# Side-chain swaps in a minibinder against Legionella hydroxyacylglutathione hydrolase

The target is hydroxyacylglutathione hydrolase from Legionella, or possibly one domain of it. Its site combines loops rich in histidine and aspartate with neighbouring helices.

Target sequence: MPIIPIPAFTDNYIWVILDKDAGVFDCVDPGDAEPVLQFMQAHQLKLRSILLTHHHHDHIGGVGTLIKHVPTCLVYGPHDPRIPYINHPVKEHQTIHVGRHTFQILFNPGHTSSHISYYEPHEGWLFCGDTLFSAGCGRVFDGTLNELHQSMQLFKSLPPTTKVFCAHEYTLQNLRFARTVEPNNQFTQNYLKKIQTQSTSCTLPSTLEIEQLINPFLRTDAPEVQAYAQHHDATAKDSLDVFRILREQKNKFK

Starting minibinder, 65 residues: SEIEKDLKEEIKELIKLIKEYPIEDPEDAKEFKELIKEFAKNPTISELREIKKRLEKILKKLEHD

A model of the two together, with the target as the first chain:
């Protein structure tokens, strides 16, 4: 598997894309330089490029140190003045070449105003940062709720075999909420049992196919999700209303 | 040392970023004030690494909570 998680902080993953034949790797959202530097030394691989999704410190905080250690490193990221290290800014519809891989840049604001994702259509890889999580979605910070909803619809339109490499290990807590939204959803119940009993701590990657079965934020058209939303707000009518109520209830969920 | 200088600059930047938010959790506000005091006491490299980690924990909550 050419994609490796490097744990950072409490619950982050820095995703590594290996290119062993070239003696290099790329990484996504290195919020902490130290585990990436340790990976470089342990595997004798050179960091080729950094792919940034958004400006939060737990995604960019390691970049300054990493580029001091590897001055040739390419730093891709959104046009956002809060991220000072980007030497290859990218935008929606742009294509970048990282080794043999072609990434399409998706614009998916909501969590933040400038959030982007890296989509590799041939391998079916989606690096979506803090917008889509397994069984959940990100909170709204300096973006908008409407933007977050539209960004989730964009991801839903991608091929169902797409692997989801999101930035946080939130699957278990998200499934506990998802179970309250759809208590009769057998896919959610089975996935929760699987995660609770697996021997490994990493639950990622997911797939968009799995997420459309278990993730209430991608299931606003499902009858049980709509019933949940209408229970909390009887005036809820459309997908955006349902999505808003889900985000509000998840923010309150313990 | 170069490591020490780098850590100090990173900590100064973290403090600047945290100050851009209101800290609503009183335990986090207390911790932030303590970390500023610890930073001013000429900490060792090991203590600088720990101060950095504790500041990053606060900032993560401010940027995710």
């Amino acid at each position: 598997m050419p994609i490796i998680p490097i744990p950072a902080f409490t619950d982050n993953y820095i995703w590594v894309i290996l290119d062993k034949d070239a003696g290099v790797f790329d990484c996504v959202d290195p919020g902490d330089a130290e585990p990436v530097l340790q990976f470089m030394q342990a595997h004798q691989l050179k960091l080729r490029s950094i792919l940034l999704t958004h400006h939060h410190h737990d995604h960019i905080g390691g970049v300054g140190t990493l580029i001091k250690h590897v001055p040739t490193c390419l730093v891709y990221g959104p046009h956002d003045p809060r991220i000072p290290y980007i030497n290859h800014p990218v935008k929606e519809h742009q294509t970048i070449h990282v080794g043999r891989h072609t990434f399409q840049i998706l614009f998916n604001p909501g969590h933040t105003s400038s959030h982007i994702s890296y989509y590799e259509p041939h391998e079916g890889w989606l690096f979506c940062g803090d917008t889509l999580f397994s069984a959940g979605c990100g909170r709204v910070f300096d973006g908008t709720l409407n933007e977050l909803h539209q960004s989730m619809q964009l991801f839903k339109s991608l091929p169902p075999t797409t692997k989801v490499f999101c930035a946080h290990e939130y699957t278990l807590q998200n499934l506990r909420f998802a179970r309250t939204v759809e208590p009769n959803n057998q896919f959610t119940q089975n996935y929760l049992k699987k995660i609770q009993t697996q021997s490994t701590s990493c639950t990622l990657p997911s797939t968009l196919e799995i997420e459309q079965l278990i993730n209430p934020f991608l299931r606003t058209d499902a009858p049980e999700v709509q019933a949940y939303a209408q229970h909390h707000d009887a005036t809820a009518k459309d997908s955006l209303d349902v999505f808003r109520i889900l985000r509000e209830q998840k923010n309150k969920f313990k | 040392s170069e490591i020490e200088k780098d850590l100090k600059e990173e900590i100064k930047e973290l403090i600047k970023l945290i100050k851009e938010y209101p800290i609503e959790d009183p335990e986090d506000a207390k911790e932030f004030k303590e970390l500023i005091k610890e930073f001013a006491k000429n900490p060792t490299i090991s203590e600088l690494r720990e101060i950095k980690k504790r500041l990053e924990k606060i900032l993560k909550k401010l940027e995710h909570d």

The target's loops present His55, His56, His57 and Asp58, along with Asp32, Phe9 and Phe141, while its helices supply Glu34, Thr65, Lys68, His69 and Tyr170. The starting binder meets this surface mainly through helices 1 and 3.

All structures and binding changes here are computed, with none measured in the lab. Each step modifies the reference, meaning the best design so far. Residues belong to the binder unless marked as the target's.

## Step 1: Lys60 to Phe

Is predicted binding preserved when Lys60, in helix 3, becomes Phe?

Prediction: Preserved and greatly improved, so this variant becomes the reference. Lys60 forms a salt bridge with target Asp11, whereas Phe only grazes target Asp58. Elsewhere, Glu2 and Asp6 gain contacts with target His69, Asp6 settles against target Thr65, and Glu56 and His64 lose hydrogen bonds. A nonpolar ring here may let the whole binder seat better.

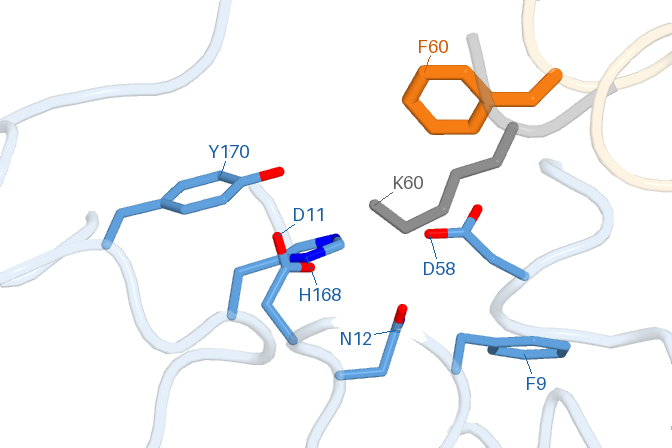
Lys60 to Phe, with the old side chain gray, the new one orange, and target residues including Asp11 and Asp58 blue. Throughout, dashed lines are the polar contacts of just the one model drawn; the discussion ignores those that don't recur across predictions.

## Step 2: Glu2 to Gln

Does Glu2 to Gln, in helix 1, favour or disfavour modelled binding?

Prediction: It does neither, and the reference stays. Glu2 rests against target His69, which Gln only brushes. Neither the charge nor that packing seems to matter much.

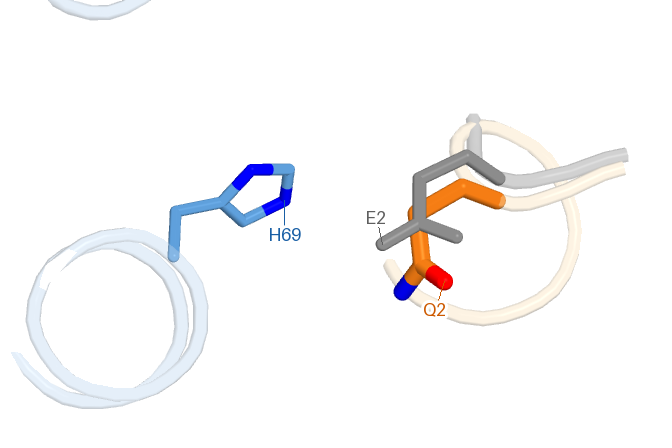
Glu2 to Gln beside target His69.

## Step 3: Arg49 to Tyr

Claim: Arg49 to Tyr, in helix 3, gives a better predicted binder than the reference. Agree or disagree?

Prediction: Disagree; it is far worse. Arg49 pairs with the carboxylate of target Glu34, while neutral Tyr hardly meets it. The lost salt bridge is the likely cause, and a regained hydrogen bond from Glu56 to target His57 does not compensate.

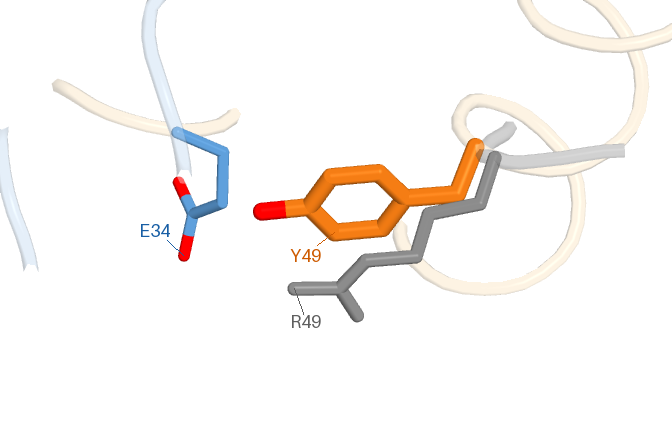
Arg49 to Tyr beside target Glu34.

## Step 4: Leu17 to Gln and Leu59 to Phe

Is computed binding better after Leu17 to Gln in helix 1 and Leu59 to Phe in helix 3, or not?

Prediction: Not. It is much worse. In the reference, Leu59 lies against target His57 and Leu17 skims it. The variant sits differently: Gln17 contacts target His55 through His57 and hydrogen-bonds to that loop's backbone, while Phe59 meets target His56. New hydrogen bonds evidently need not mean a better fit, though neither swap can be blamed alone.

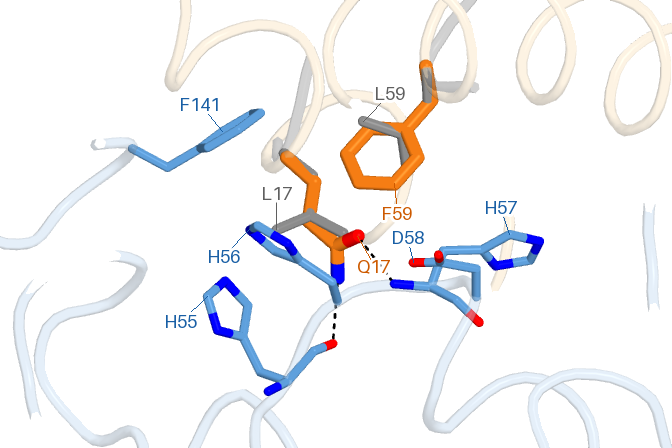
Leu17 to Gln and Leu59 to Phe near target His55, His56 and His57, with the old binder laid onto the new pose.

## Step 5: Leu14 to Phe

Is binding expected to survive Leu14 to Phe, in helix 1?

Prediction: No, it falls sharply. Leu14 leans on target His57, but with Phe the binder cannot be placed reliably. The larger, rigid ring may lack room beside the target's loop.

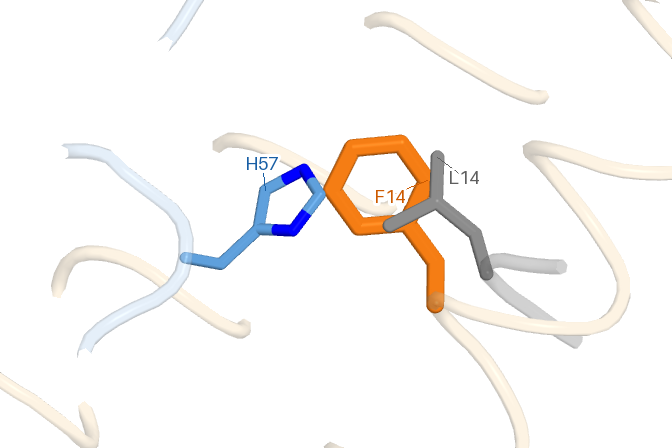
Leu14 to Phe with target His57.

## Step 6: Leu14 to Ala

Comment on whether Leu14 to Ala favours or disfavours predicted binding.

Prediction: It favours binding and is carried forward. Ala gives up leucine's contact with target His57 and makes no lasting one of its own. However, Leu17 now lies against that histidine, and the backbone of Glu63 hydrogen-bonds to target His56. With Ala ahead of Leu and Phe far behind, a small side chain probably helps other residues approach the target.

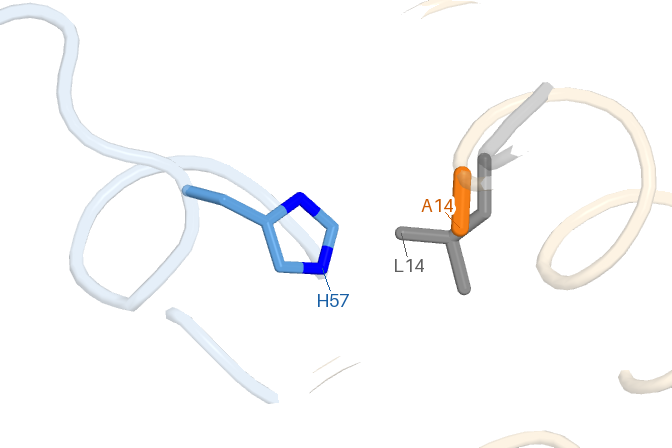
Leu14 to Ala with target His57.

## Step 7: Glu63 to Ser

Claim: Glu63 to Ser, in helix 3, improves modelled binding. Agree or disagree?

Prediction: Disagree; it is far worse. Glu63 lies along target His56 and hydrogen-bonds to the backbone of target His57, despite the like charge of target Asp58 nearby. With Ser, the binder's position is uncertain. Serine is probably too short to keep this hold on the loop.

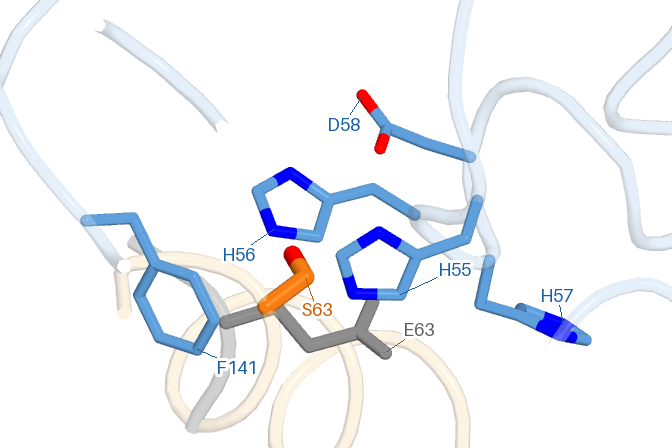
Glu63 to Ser near target His56, His57 and Asp58, with the variant laid onto the earlier design's pose.

## Step 8: Leu17 to Val and Leu59 to Ile

Is binding expected to be better after Leu17 to Val and Leu59 to Ile, or not?

Prediction: Better, yes, and both swaps join the reference. Both leucines press against target His57; Ile59 keeps that contact, while Val17 retains only a light touch. Tyr21 also gains contact with target Phe141. These nonpolar side chains, branched close to the backbone, may fit the site better, but their contributions cannot be separated.

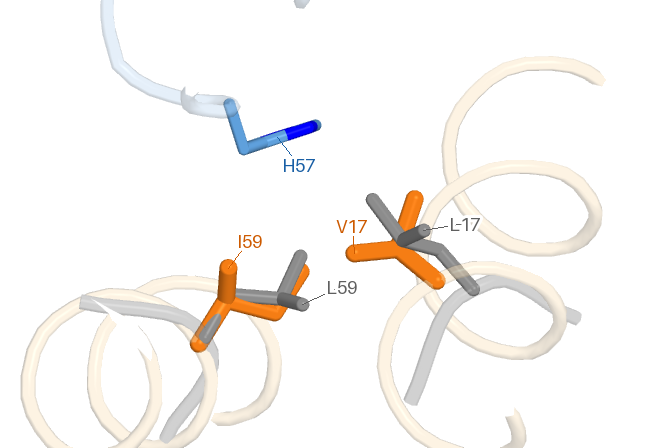
Leu17 to Val and Leu59 to Ile around target His57.

## Step 9: Phe60 to Tyr

Is computed binding preserved in the Phe60 to Tyr variant?

Prediction: No, it is reduced. In the current reference, Phe60 rests on target Asp58. Tyr instead hydrogen-bonds to target Tyr170, and Glu56 loses the packing and hydrogen bond it has with target His57 in this reference. Since both Lys and Tyr trail Phe, this position seems to prefer a side chain without a polar tip.

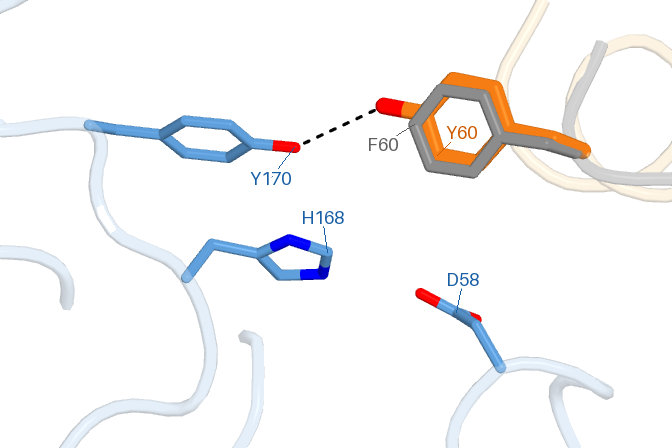
Phe60 to Tyr among target Asp58, His168 and Tyr170.

## Step 10: Glu10 to Phe

Does Glu10 to Phe, in helix 1, favour or disfavour predicted binding?

Prediction: It strongly disfavours binding. Glu10 hydrogen-bonds to target Thr65, whereas Phe nestles against target Phe9, His57 and Gly61. Lys52 gains a salt bridge with target Glu34, but Glu56 loses its packing with target His57 and lies near the like charge of target Asp58. The lost hydrogen bond and this repulsion plausibly outweigh the added contacts.

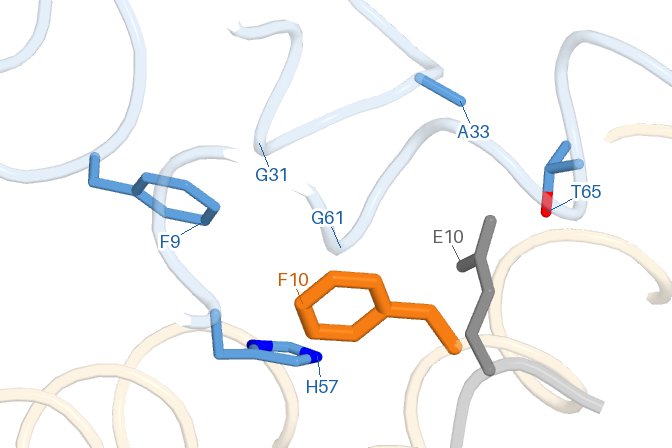
Glu10 to Phe among target Phe9, His57, Gly61 and Thr65.

## Step 11: Glu10 to Asn

Claim: the Glu10 to Asn variant is expected to bind better than the reference. Agree or disagree?

Prediction: Disagree; it is worse. Asn keeps the hydrogen bond to target Thr65, yet Glu56 loses its hold on target His57. Making the same bond with a shorter side chain may shift the binder at the expense of helix 3.

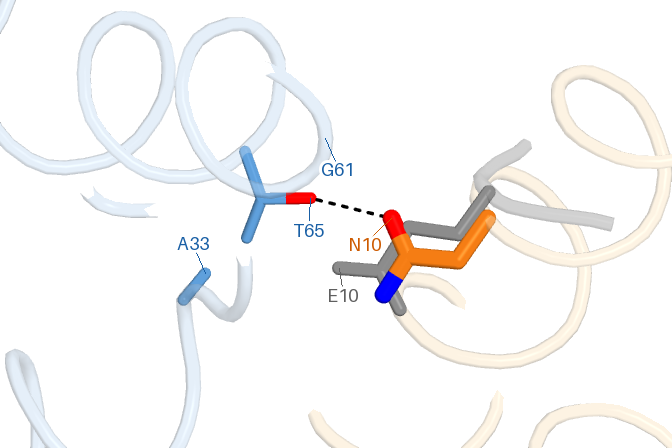
Glu10 to Asn near target Ala33, Gly61 and Thr65.

## Step 12: Val17 to Asp

Is modelled binding better after Val17 to Asp, or not?

Prediction: Not. It is far worse. Val17 just reaches target His57, and with Asp no dependable arrangement of the complex emerges. A carboxylate may be costly to shield from water here, especially near an already acidic site.

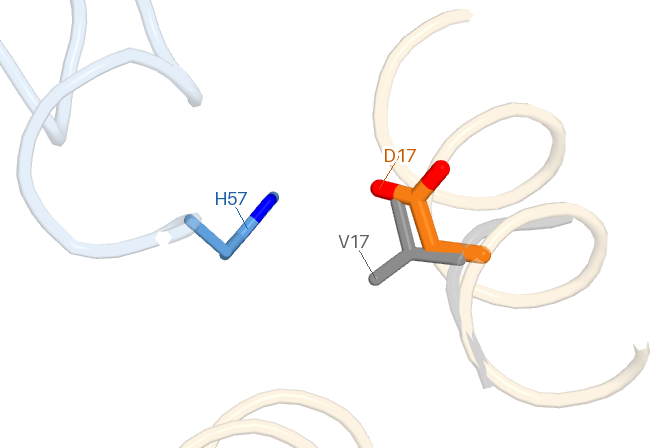
Val17 to Asp near target His57, with the variant laid onto the earlier design's pose.

## Step 13: Glu10 to Asp

Does predicted binding hold up after Glu10 to Asp?

Prediction: No, it drops greatly. Asp still hydrogen-bonds to target Thr65, but its charge sits close to target Asp32, and Glu56 again lets go of target His57. Asp is short like Asn, and the added repulsion could explain its larger penalty.

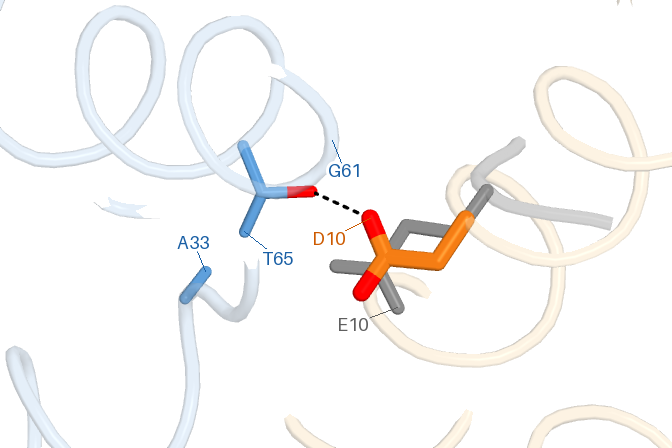
Glu10 to Asp near target Ala33, Gly61 and Thr65.

## Step 14: Lys52 to Asp and Leu62 to Val

Comment on whether Lys52 to Asp with Leu62 to Val, both in helix 3, favours or disfavours computed binding.

Prediction: The pair strongly disfavours it. Lys52 forms a salt bridge with target Asp32, and Leu62 grazes target Phe141. The variant has no trustworthy placement. Reversing the charge opposite an aspartate is the natural suspect, but the shorter Val62 may contribute.

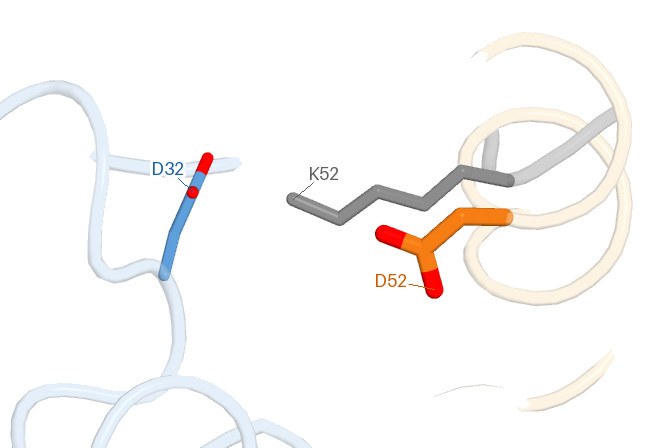
Lys52 to Asp with target Asp32.

## Step 15: Tyr21 to Trp

Claim: Tyr21 to Trp, in a binder loop, gives a better predicted binder. Agree or disagree?

Prediction: Disagree; it is much worse. Tyr21 sits against target Phe141, while Trp finds no stable partner on the target. Gains elsewhere, including His64 against target Phe141, do not make up for it. The bulkier double ring probably cannot fit where tyrosine does.

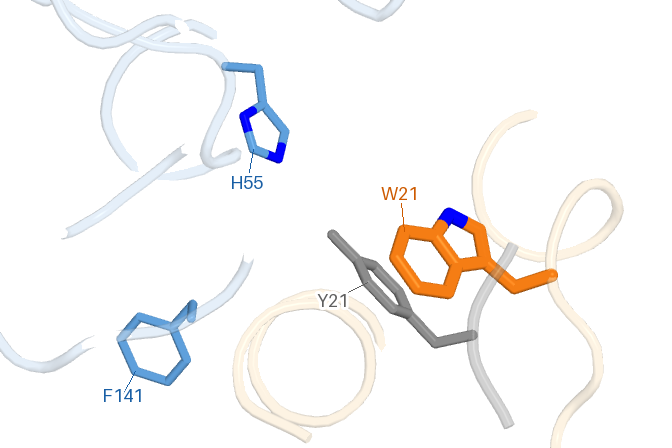
Tyr21 to Trp near target His55 and Phe141.

## Step 16: Asp6 to Ser and Val17 to Ala

Is expected binding better after Asp6 to Ser and Val17 to Ala, both in helix 1, or not?

Prediction: Not. It is far worse. Asp6 contacts target Thr65 and hydrogen-bonds to target His69, while Val17 brushes target His57. How the variant would dock is unresolved. Shortening both side chains may leave helix 1 poorly supported, though either swap could be responsible.

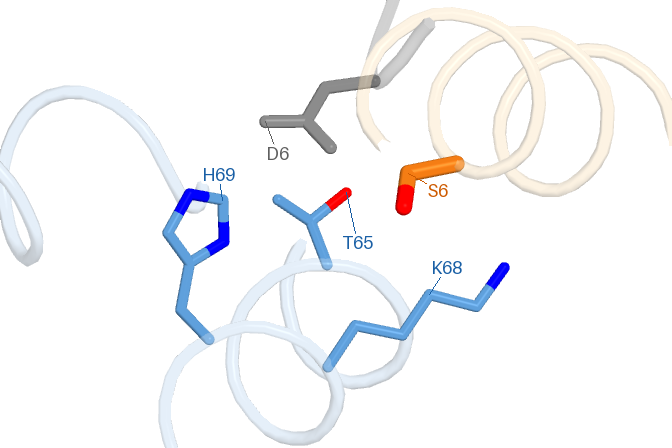
Asp6 to Ser near target Thr65, Lys68 and His69.

## The resulting design

The best design overall comes from step 8 and carries Leu14 to Ala, Leu17 to Val, Leu59 to Ile and Lys60 to Phe. It is predicted to bind far better than the start, with a confidently modelled interface.

Final sequence: SEIEKDLKEEIKEAIKVIKEYPIEDPEDAKEFKELIKEFAKNPTISELREIKKRLEKIIFKLEHD

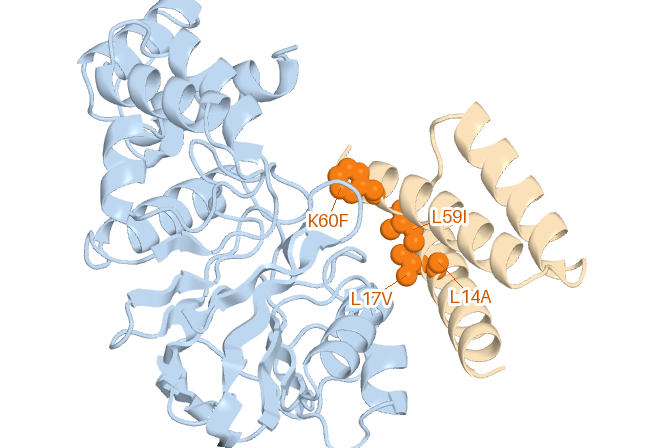
The whole final complex, with the target pale blue, the binder pale orange, and side chains that differ from the start as orange spheres.

## What this target wants from a binder

Around target His57 and Asp58, the predictions favour nonpolar side chains of closely matched size: small Ala14, Val17 together with Ile59, and Phe60. Glu56 and Glu63 hydrogen-bond to the same loop, and Tyr21 supplies an aromatic partner for target Phe141.

Elsewhere, they favour positive Arg49 and Lys52 opposite target Glu34 and Asp32, long Glu10 reaching target Thr65, and Asp6 bonding to target His69. The evidence for Lys52 and Asp6 comes only from paired swaps. Position 2 accepts either Glu or Gln.

The predictions argue against extra bulk at 14 or 21, negative charge at 17, a polar tip at 60, loss of the salt bridge at 49, a ring at 10, and shorter side chains at 10 or 63. A swap that adds a contact can still lower predicted binding, so each one needs judging across the whole interface.